# Shaping a minibinder against a phasin family protein

The surface covered here is mostly helical, with hydrophobic side chains set among polar and charged ones. It belongs to a phasin family protein from Desulfuromonadaceae, possibly a single domain, and the binder is a three-helix chain of 67 residues.

Target: MQEENEPKTEKKSNIEEMWNTALKTTQDTVKSLVRPATCYVQAAQKKIELTILSRKIAMAQSDLGKRIDQARDNQVANVFEDAEVKAALETLDPLKKTAAKLKEEIDNLQNQVCPAPPEDNEPKA

Starting binder: SNFLDAFREDASMARTDAGVDEAVDFSRDLLVDALRGHGVSESGLDRVRAHFATFRSIAKMMVRLNN

Folding the sequences together gives this model.
Amino acid sequence: MQEENEPKTEKKSNIEEMWNTALKTTQDTVKSLVRPATCYVQAAQKKIELTILSRKIAMAQSDLGKRIDQARDNQVANVFEDAEVKAALETLDPLKKTAAKLKEEIDNLQNQVCPAPPEDNEPKA
Amino acid sequence: SNFLDAFREDASMARTDAGVDEAVDFSRDLLVDALRGHGVSESGLDRVRAHFATFRSIAKMMVRLNN
């Protein structure tokens, strides 16, 4: 009789490795498609990140609204003391701060002088 | 973290196949649109779309494992 199978933790770890591999492969593909122009490339990547983050913020704001509505239905005297509302705010506030920082970084990169390297600055052996 | 790390977090938290599809399709289209605006050819964009098909499959495996 074989001992019980404990595949769930190991399968989850294997799936995480599949994520890591797929993310690296995708990053390499994106790098190959975007010419390595210094801060123009960095600004484009940050714009993509900001756009995805904006969707996460909208979802977190929707969740916050749901938690506030539920706290009112449960007759919580101060909805901002409700544990679920606090947790929703703890999720939302850092996302908004990160988005503001990303927006500032994009503006800084786009306002900088981003000279193309005079030539390919390949390391010479 | 970079934009792909942000996407992984979002997609990995989906609890249903429909939630996975929504997260993947949304992020795929955002990335593709941004890369197109940066001058990437349609064949290059198709390579990126294929990567998101892989992400969809992986995220759905995680949904099934957690349910």

Nobody has measured binding here; every structure and outcome is a computed prediction. Each candidate is compared with the working design, the best so far. Substitutions are in the binder, and the residues they touch are the target's.

## Phenylalanine 7 to tyrosine, serine 27 to lysine, leucine 30 to glutamine

Binder Phe7 rests on Trp19, Ser27 grazes Ile52, and Leu30 meets Thr51. Do these substitutions strengthen or weaken the complex?

Result: They are predicted to weaken it. No reliable pose emerges, though adding polarity at two greasy contacts may be the problem.

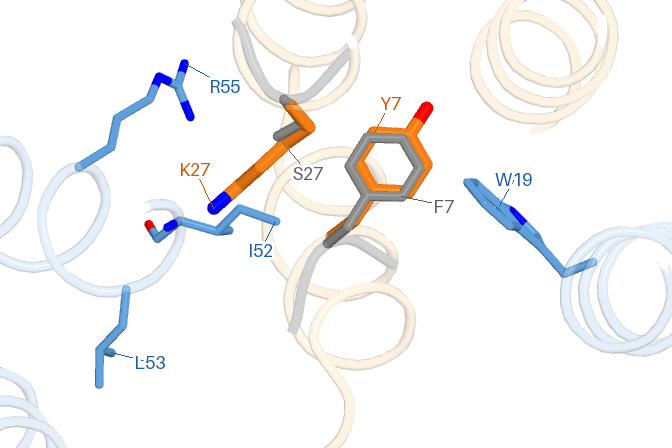
Tyr7 and Lys27 overlaid on the earlier pose near Trp19 and Ile52, with old side chains gray, new ones orange and target residues blue. Here and below, any dashes link polar atoms that lie close in one sampled model; a bond that most other predictions lack is treated as absent in the text.

## Phenylalanine 7 to proline, alanine 23 to arginine, arginine 47 to valine

Binder Phe7 contacts Trp19, Ala23 brushes Arg55, and Arg47 lies against Thr29. Is this candidate a weaker or stronger partner?

Result: Much weaker, the prediction suggests. Its placement is uncertain. Proline could disrupt the first helix, and the new arginine could repel target Arg55.

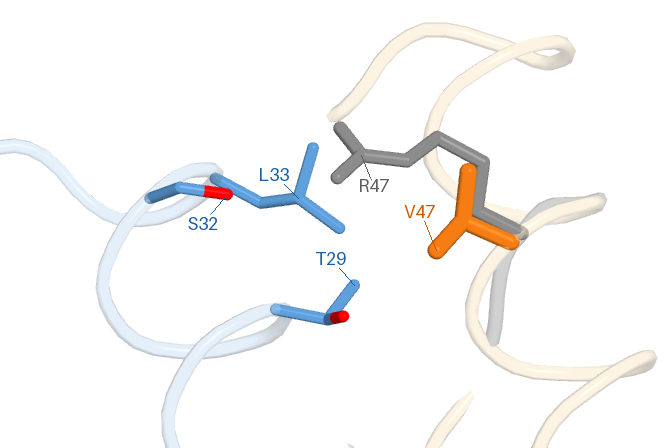
Val47 overlaid on the earlier pose near target Thr29 and Leu33.

## Phenylalanine 3 to leucine, alanine 6 to leucine, glutamate 9 to aspartate

Binder Phe3 touches Val30, Ile48, Glu49 and Ile52. Ala6 skims Ile52 and Lys56, and Glu9 forms a salt bridge with Lys56. Does this candidate bind better or worse?

Result: Worse; predicted binding drops. With no dependable pose, the cause stays open.

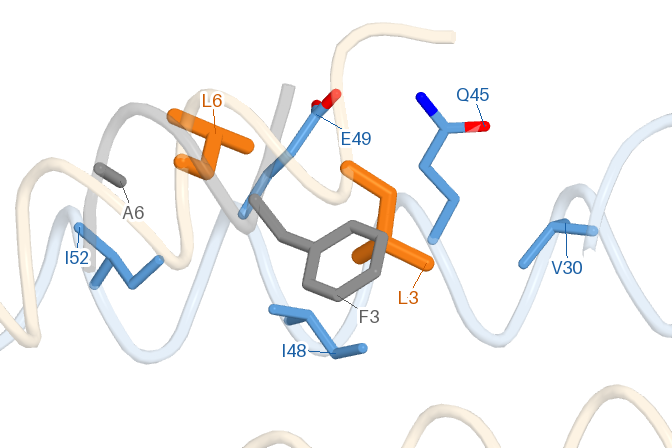
Leu3 and Leu6 with target Ile48, Glu49 and Ile52.

## Phenylalanine 3 to tyrosine, alanine 34 to glutamine

Binder Phe3, in the first helix, and Ala34, in the second, both touch Ile48. What happens to binding?

Result: It is predicted to improve, and this becomes the working design. Tyr3 sits against Gln45, Ile48 and Glu49, while Gln34 retains Ile48. A hydroxyl-bearing ring may suit this partly polar patch, though either substitution could be responsible.

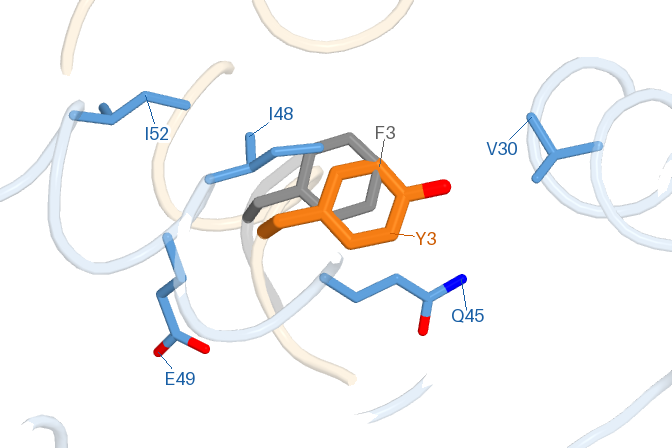
Tyr3 with target Gln45, Ile48 and Glu49.

## Leucine 4 to phenylalanine, glycine 37 to lysine

Binder Leu4 lies on Thr26 and Gln27, while Gly37 has no lasting contact. Does the pair strengthen or weaken the complex?

Result: It weakens the modelled complex sharply. Phe4 adds Leu23, Lys37 finds no steady partner, and binder Tyr3, Ala6 and Arg8 each lose a contact. Those losses may outweigh the gain.

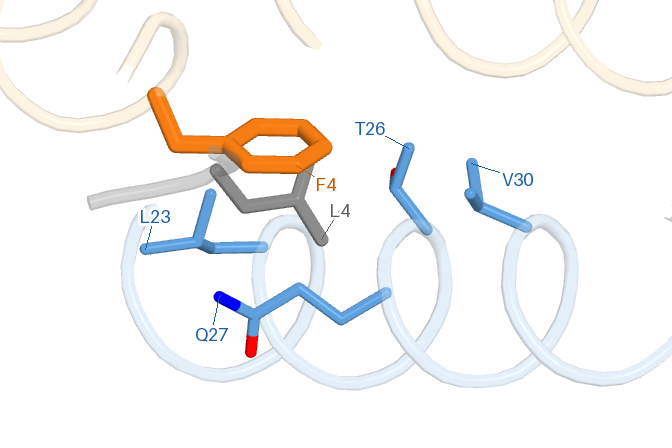
Phe4 with target Leu23, Thr26 and Gln27.

## Aspartate 10 to leucine, histidine 38 to asparagine

Binder Asp10 touches Ile52 and pairs with Arg55, and His38 leans on Tyr40. Is this a weaker or stronger partner?

Result: Stronger, by prediction, so both carry forward. Leu10 spans Ile48, Thr51, Ile52 and Arg55, while Asn38 only grazes Thr38 and Tyr40. Covering the isoleucines plausibly matters more than the lost salt bridge.

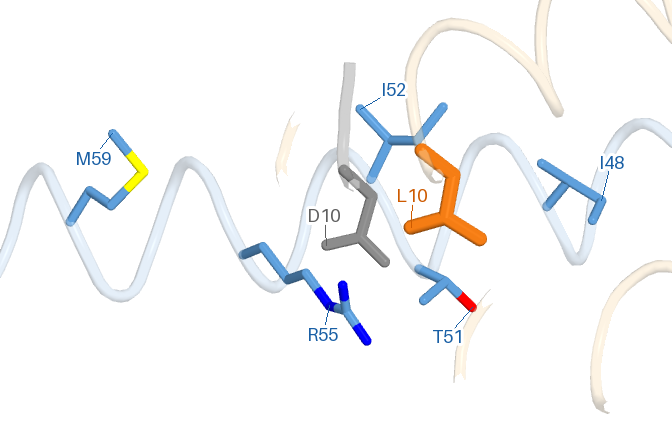
Leu10 with target Ile48, Thr51, Ile52 and Arg55.

## Arginine 8 to tryptophan, leucine 31 to threonine

Binder Arg8 pairs with Glu16, hydrogen-bonds to Asn20 and lies along Trp19 and Leu23. Leu31 just reaches Val30. Is binding better or worse?

Result: Far worse in the model. Trp8 keeps only Trp19, and Thr31 brushes Ile48. The bulky ring may fit poorly, or threonine may unsettle the second helix.

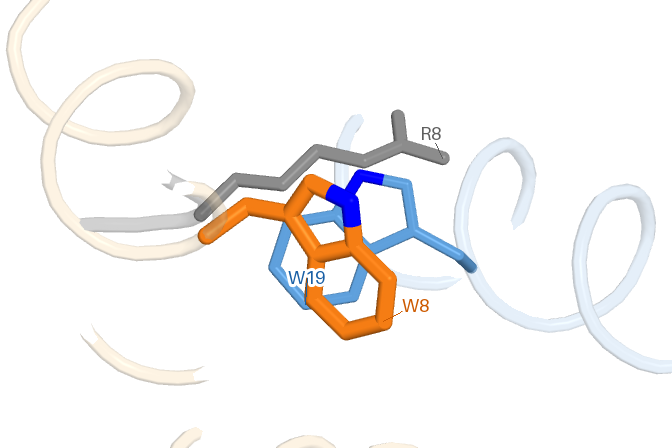
Trp8 beside target Trp19, with the old binder laid onto the new pose.

## Asparagine 66 to arginine

Binder Asn66, near the chain's end, makes glancing contact with Lys8. What happens to binding?

Result: It is expected to weaken. Arg66 holds no stable contact, perhaps because the target's nearby lysines repel it.

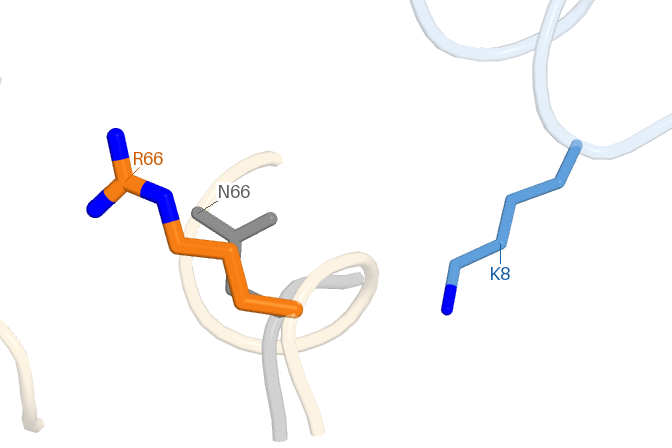
Arg66 with target Lys8.

## Leucine 4 to phenylalanine

Binder Leu4 still rests on Thr26 and Gln27. Does this substitution alone strengthen or weaken the complex?

Result: It strengthens the predicted complex and joins the working design. Phe4 also reaches Leu23, probably filling the space better. Its earlier setback may therefore reflect Lys37, although binder positions 10 and 38 have changed since.

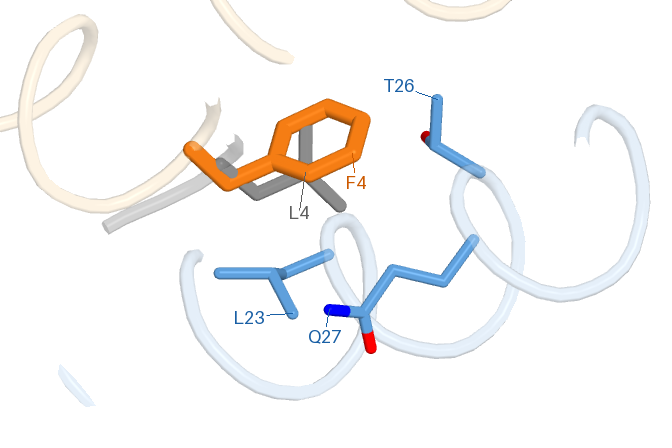
Phe4 against target Leu23, Thr26 and Gln27.

## Methionine 13 to glutamate, phenylalanine 55 to leucine

Binder Met13 covers Ile52 and Arg55. Phe55, in the third helix, touches Trp19, Ala22, Leu23 and Thr26. Is this a weaker or stronger partner?

Result: Weaker, the model indicates. Glu13 pairs with Arg55 but leaves Ile52, Leu55 loses Thr26, and binder Glu9 loses its bridge to Lys56. The new ion pair apparently cannot compensate.

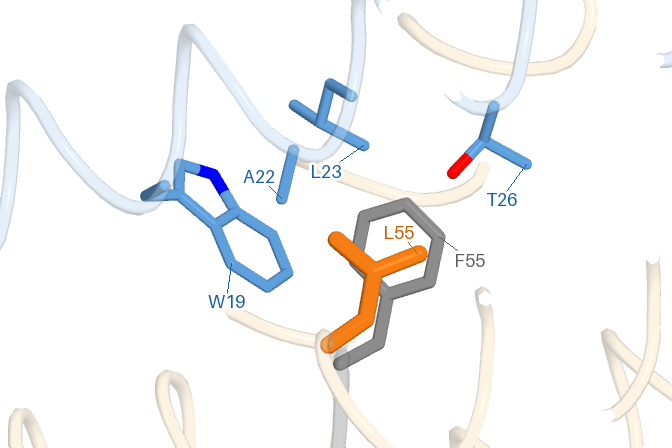
Leu55 with target Trp19, Ala22, Leu23 and Thr26.

## Phenylalanine 4 to tyrosine, alanine 11 to lysine

Binder Phe4 contacts Leu23, Thr26 and Gln27, and Ala11 sits at the edge of Trp19. Is binding better or worse?

Result: Far worse; predicted binding drops, and no trustworthy pose remains. A buried hydroxyl or a crowded lysine could explain it.

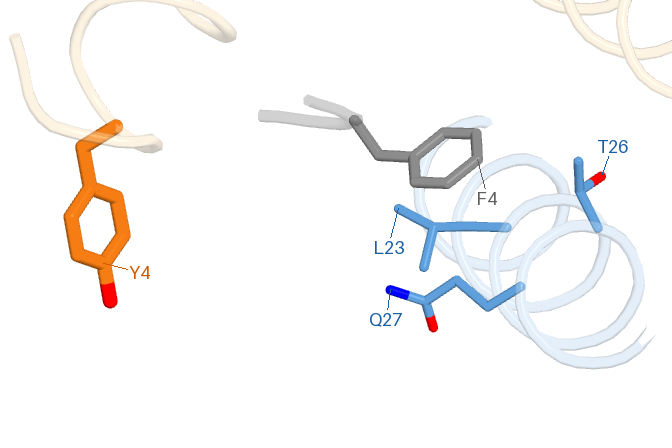
Tyr4 overlaid on the earlier pose near target Leu23, Thr26 and Gln27.

## Phenylalanine 4 to serine, leucine 30 to methionine

Binder Phe4 spans Leu23, Thr26 and Gln27, while Leu30 now meets Ala44 and Lys47. What happens to binding?

Result: It gets much weaker in the prediction. Met30 adds Ile48, but Ser4 touches only Leu23, and binder Gln34 and His51 each lose a hydrogen bond. Serine likely leaves the ring's space underfilled.

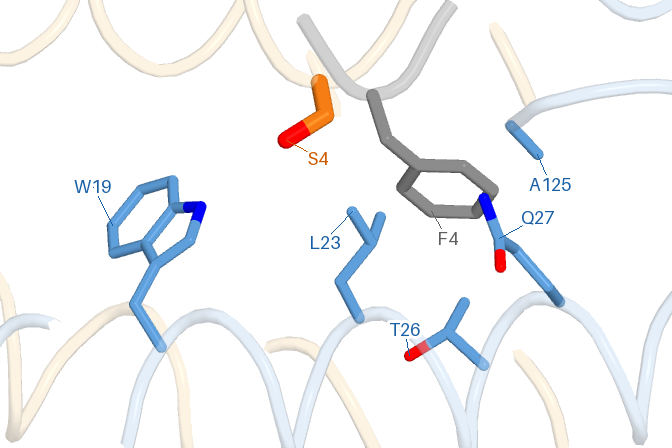
Ser4 with target Trp19, Leu23, Thr26 and Gln27.

## Phenylalanine 55 to tryptophan

Binder Phe55 nestles among Trp19, Ala22, Leu23 and Thr26. Does a larger ring strengthen or weaken the complex?

Result: It greatly weakens the computed complex. Trp55 hydrogen-bonds to Thr26, but binder Phe7 loses Trp19, which suggests crowding.

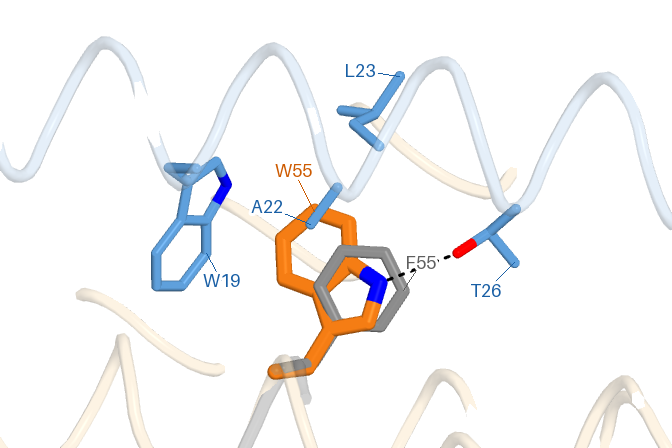
Trp55 with target Trp19, Ala22, Leu23 and Thr26.

## Phenylalanine 55 to leucine

Binder Phe55 occupies the same site, from Trp19 to Thr26. Does leucine alone make a weaker or stronger partner?

Result: Apparently neither; predicted binding is about level, and Phe55 stays. Leu55 gives up Thr26, while binder Phe7 and Arg8 gain Leu23, perhaps compensating. This points to Glu13 as the liability in the earlier pairing.

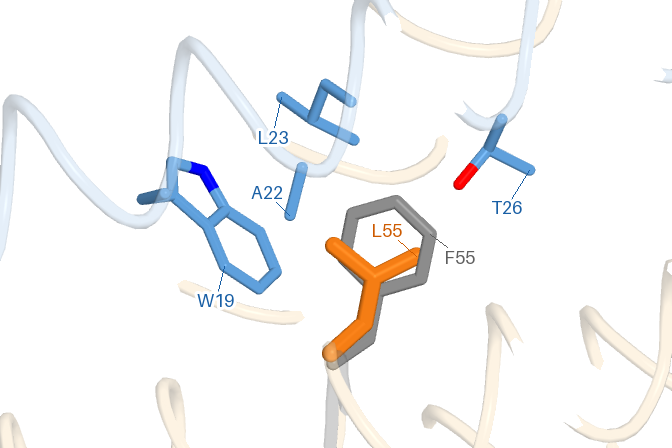
Leu55 beside target Trp19, Ala22, Leu23 and Thr26.

## Phenylalanine 4 to asparagine, leucine 30 to phenylalanine, glycine 44 to leucine

Binder Phe4 touches Leu23, Thr26 and Gln27, Leu30 meets Ala44 and Lys47, and Gly44 skims Leu33. Is binding better or worse?

Result: Far worse, as modelled. The pose is unresolved, though the drop fits the other candidates with a polar group at binder position 4.

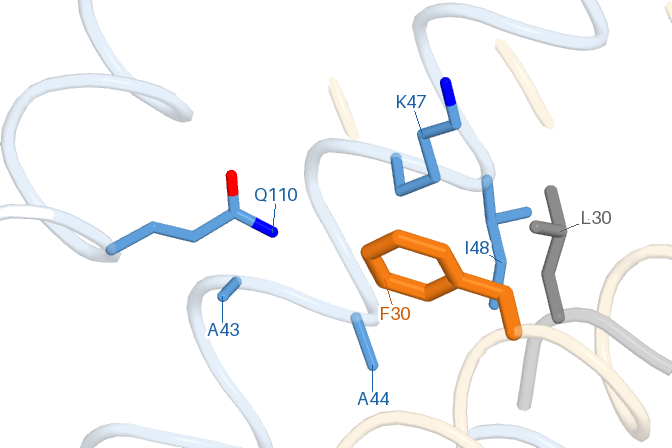
Phe30 overlaid on the earlier pose near target Ala44, Lys47 and Ile48.

## Arginine 8 to serine, glutamine 34 to alanine, arginine 47 to glutamine

Binder Arg8 touches Trp19 and hydrogen-bonds to Asn20. Gln34 contacts Tyr40, Val41 and the Ala44 backbone, and Arg47 lies on Thr29. What happens to binding?

Result: It improves in the prediction, and all three are kept. Ser8 hydrogen-bonds to Trp19, the restored Ala34 retains Tyr40 and Val41, and Gln47 grazes Thr29. Binder Ala11 gains Trp19 and Asn38 gains Val34, so smaller side chains may allow a closer fit.

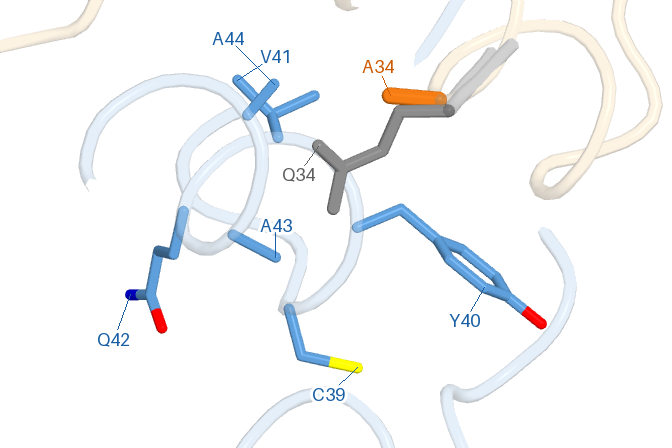
Ala34 with target Tyr40, Val41 and Ala44.

## Leucine 10 to valine, isoleucine 58 to valine

Binder Leu10 rests on Ile48 and Ile52, and Ile58 on Met18 and Trp19. Does the pair strengthen or weaken the complex?

Result: It is predicted to weaken it. Both valines keep the same partners, so the contacts offer no explanation.

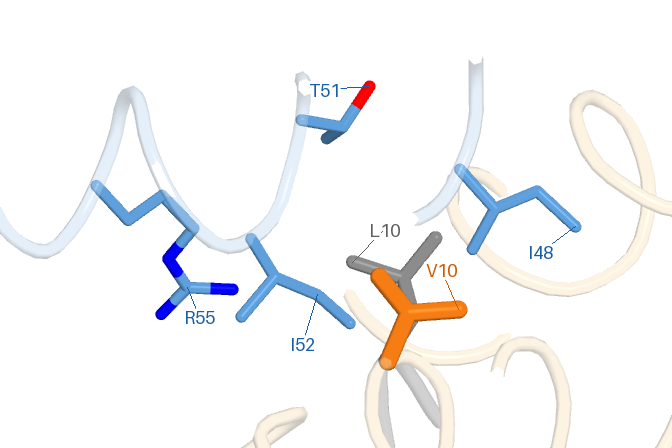
Val10 with target Ile48 and Ile52.

## What this target wants

The best design carries Tyr3, Phe4, Ser8, Leu10, Asn38 and Gln47. It is predicted to bind far better than the start, with a confidently modelled interface.

Final binder: SNYFDAFSELASMARTDAGVDEAVDFSRDLLVDALRGNGVSESGLDQVRAHFATFRSIAKMMVRLNN

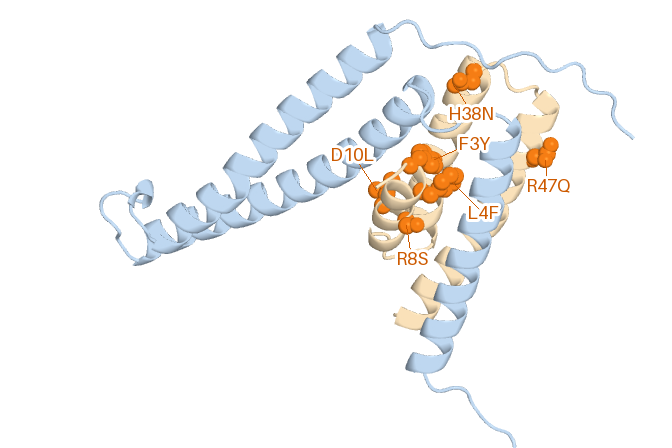
The final complex, with target pale blue, binder pale orange and changed side chains as orange spheres.

The predictions favor hydrophobic coverage of two target patches. Around target Trp19, Leu23 and Thr26, the binder uses phenylalanine at 4 and 7, phenylalanine or leucine at 55, and isoleucine at 58, with small residues at 8 and 11. Around target Ile48 and Ile52, it uses Tyr3, Leu10, Met13, Phe26 and Leu30.

Binder Glu9 pairs with target Lys56, and His51 hydrogen-bonds to Thr26 and Thr29. Binder Met61, Met62 and Leu65 cover target Ile15. The roles of these last four residues are untested by substitution.

The predictions argue against tryptophan at binder position 55, arginine at 66 and, probably, glutamate at 13. Polar groups at 4 or 7, lysine at 37 and the valine pair at 10 and 58 also look unfavorable, though each appears only in combination.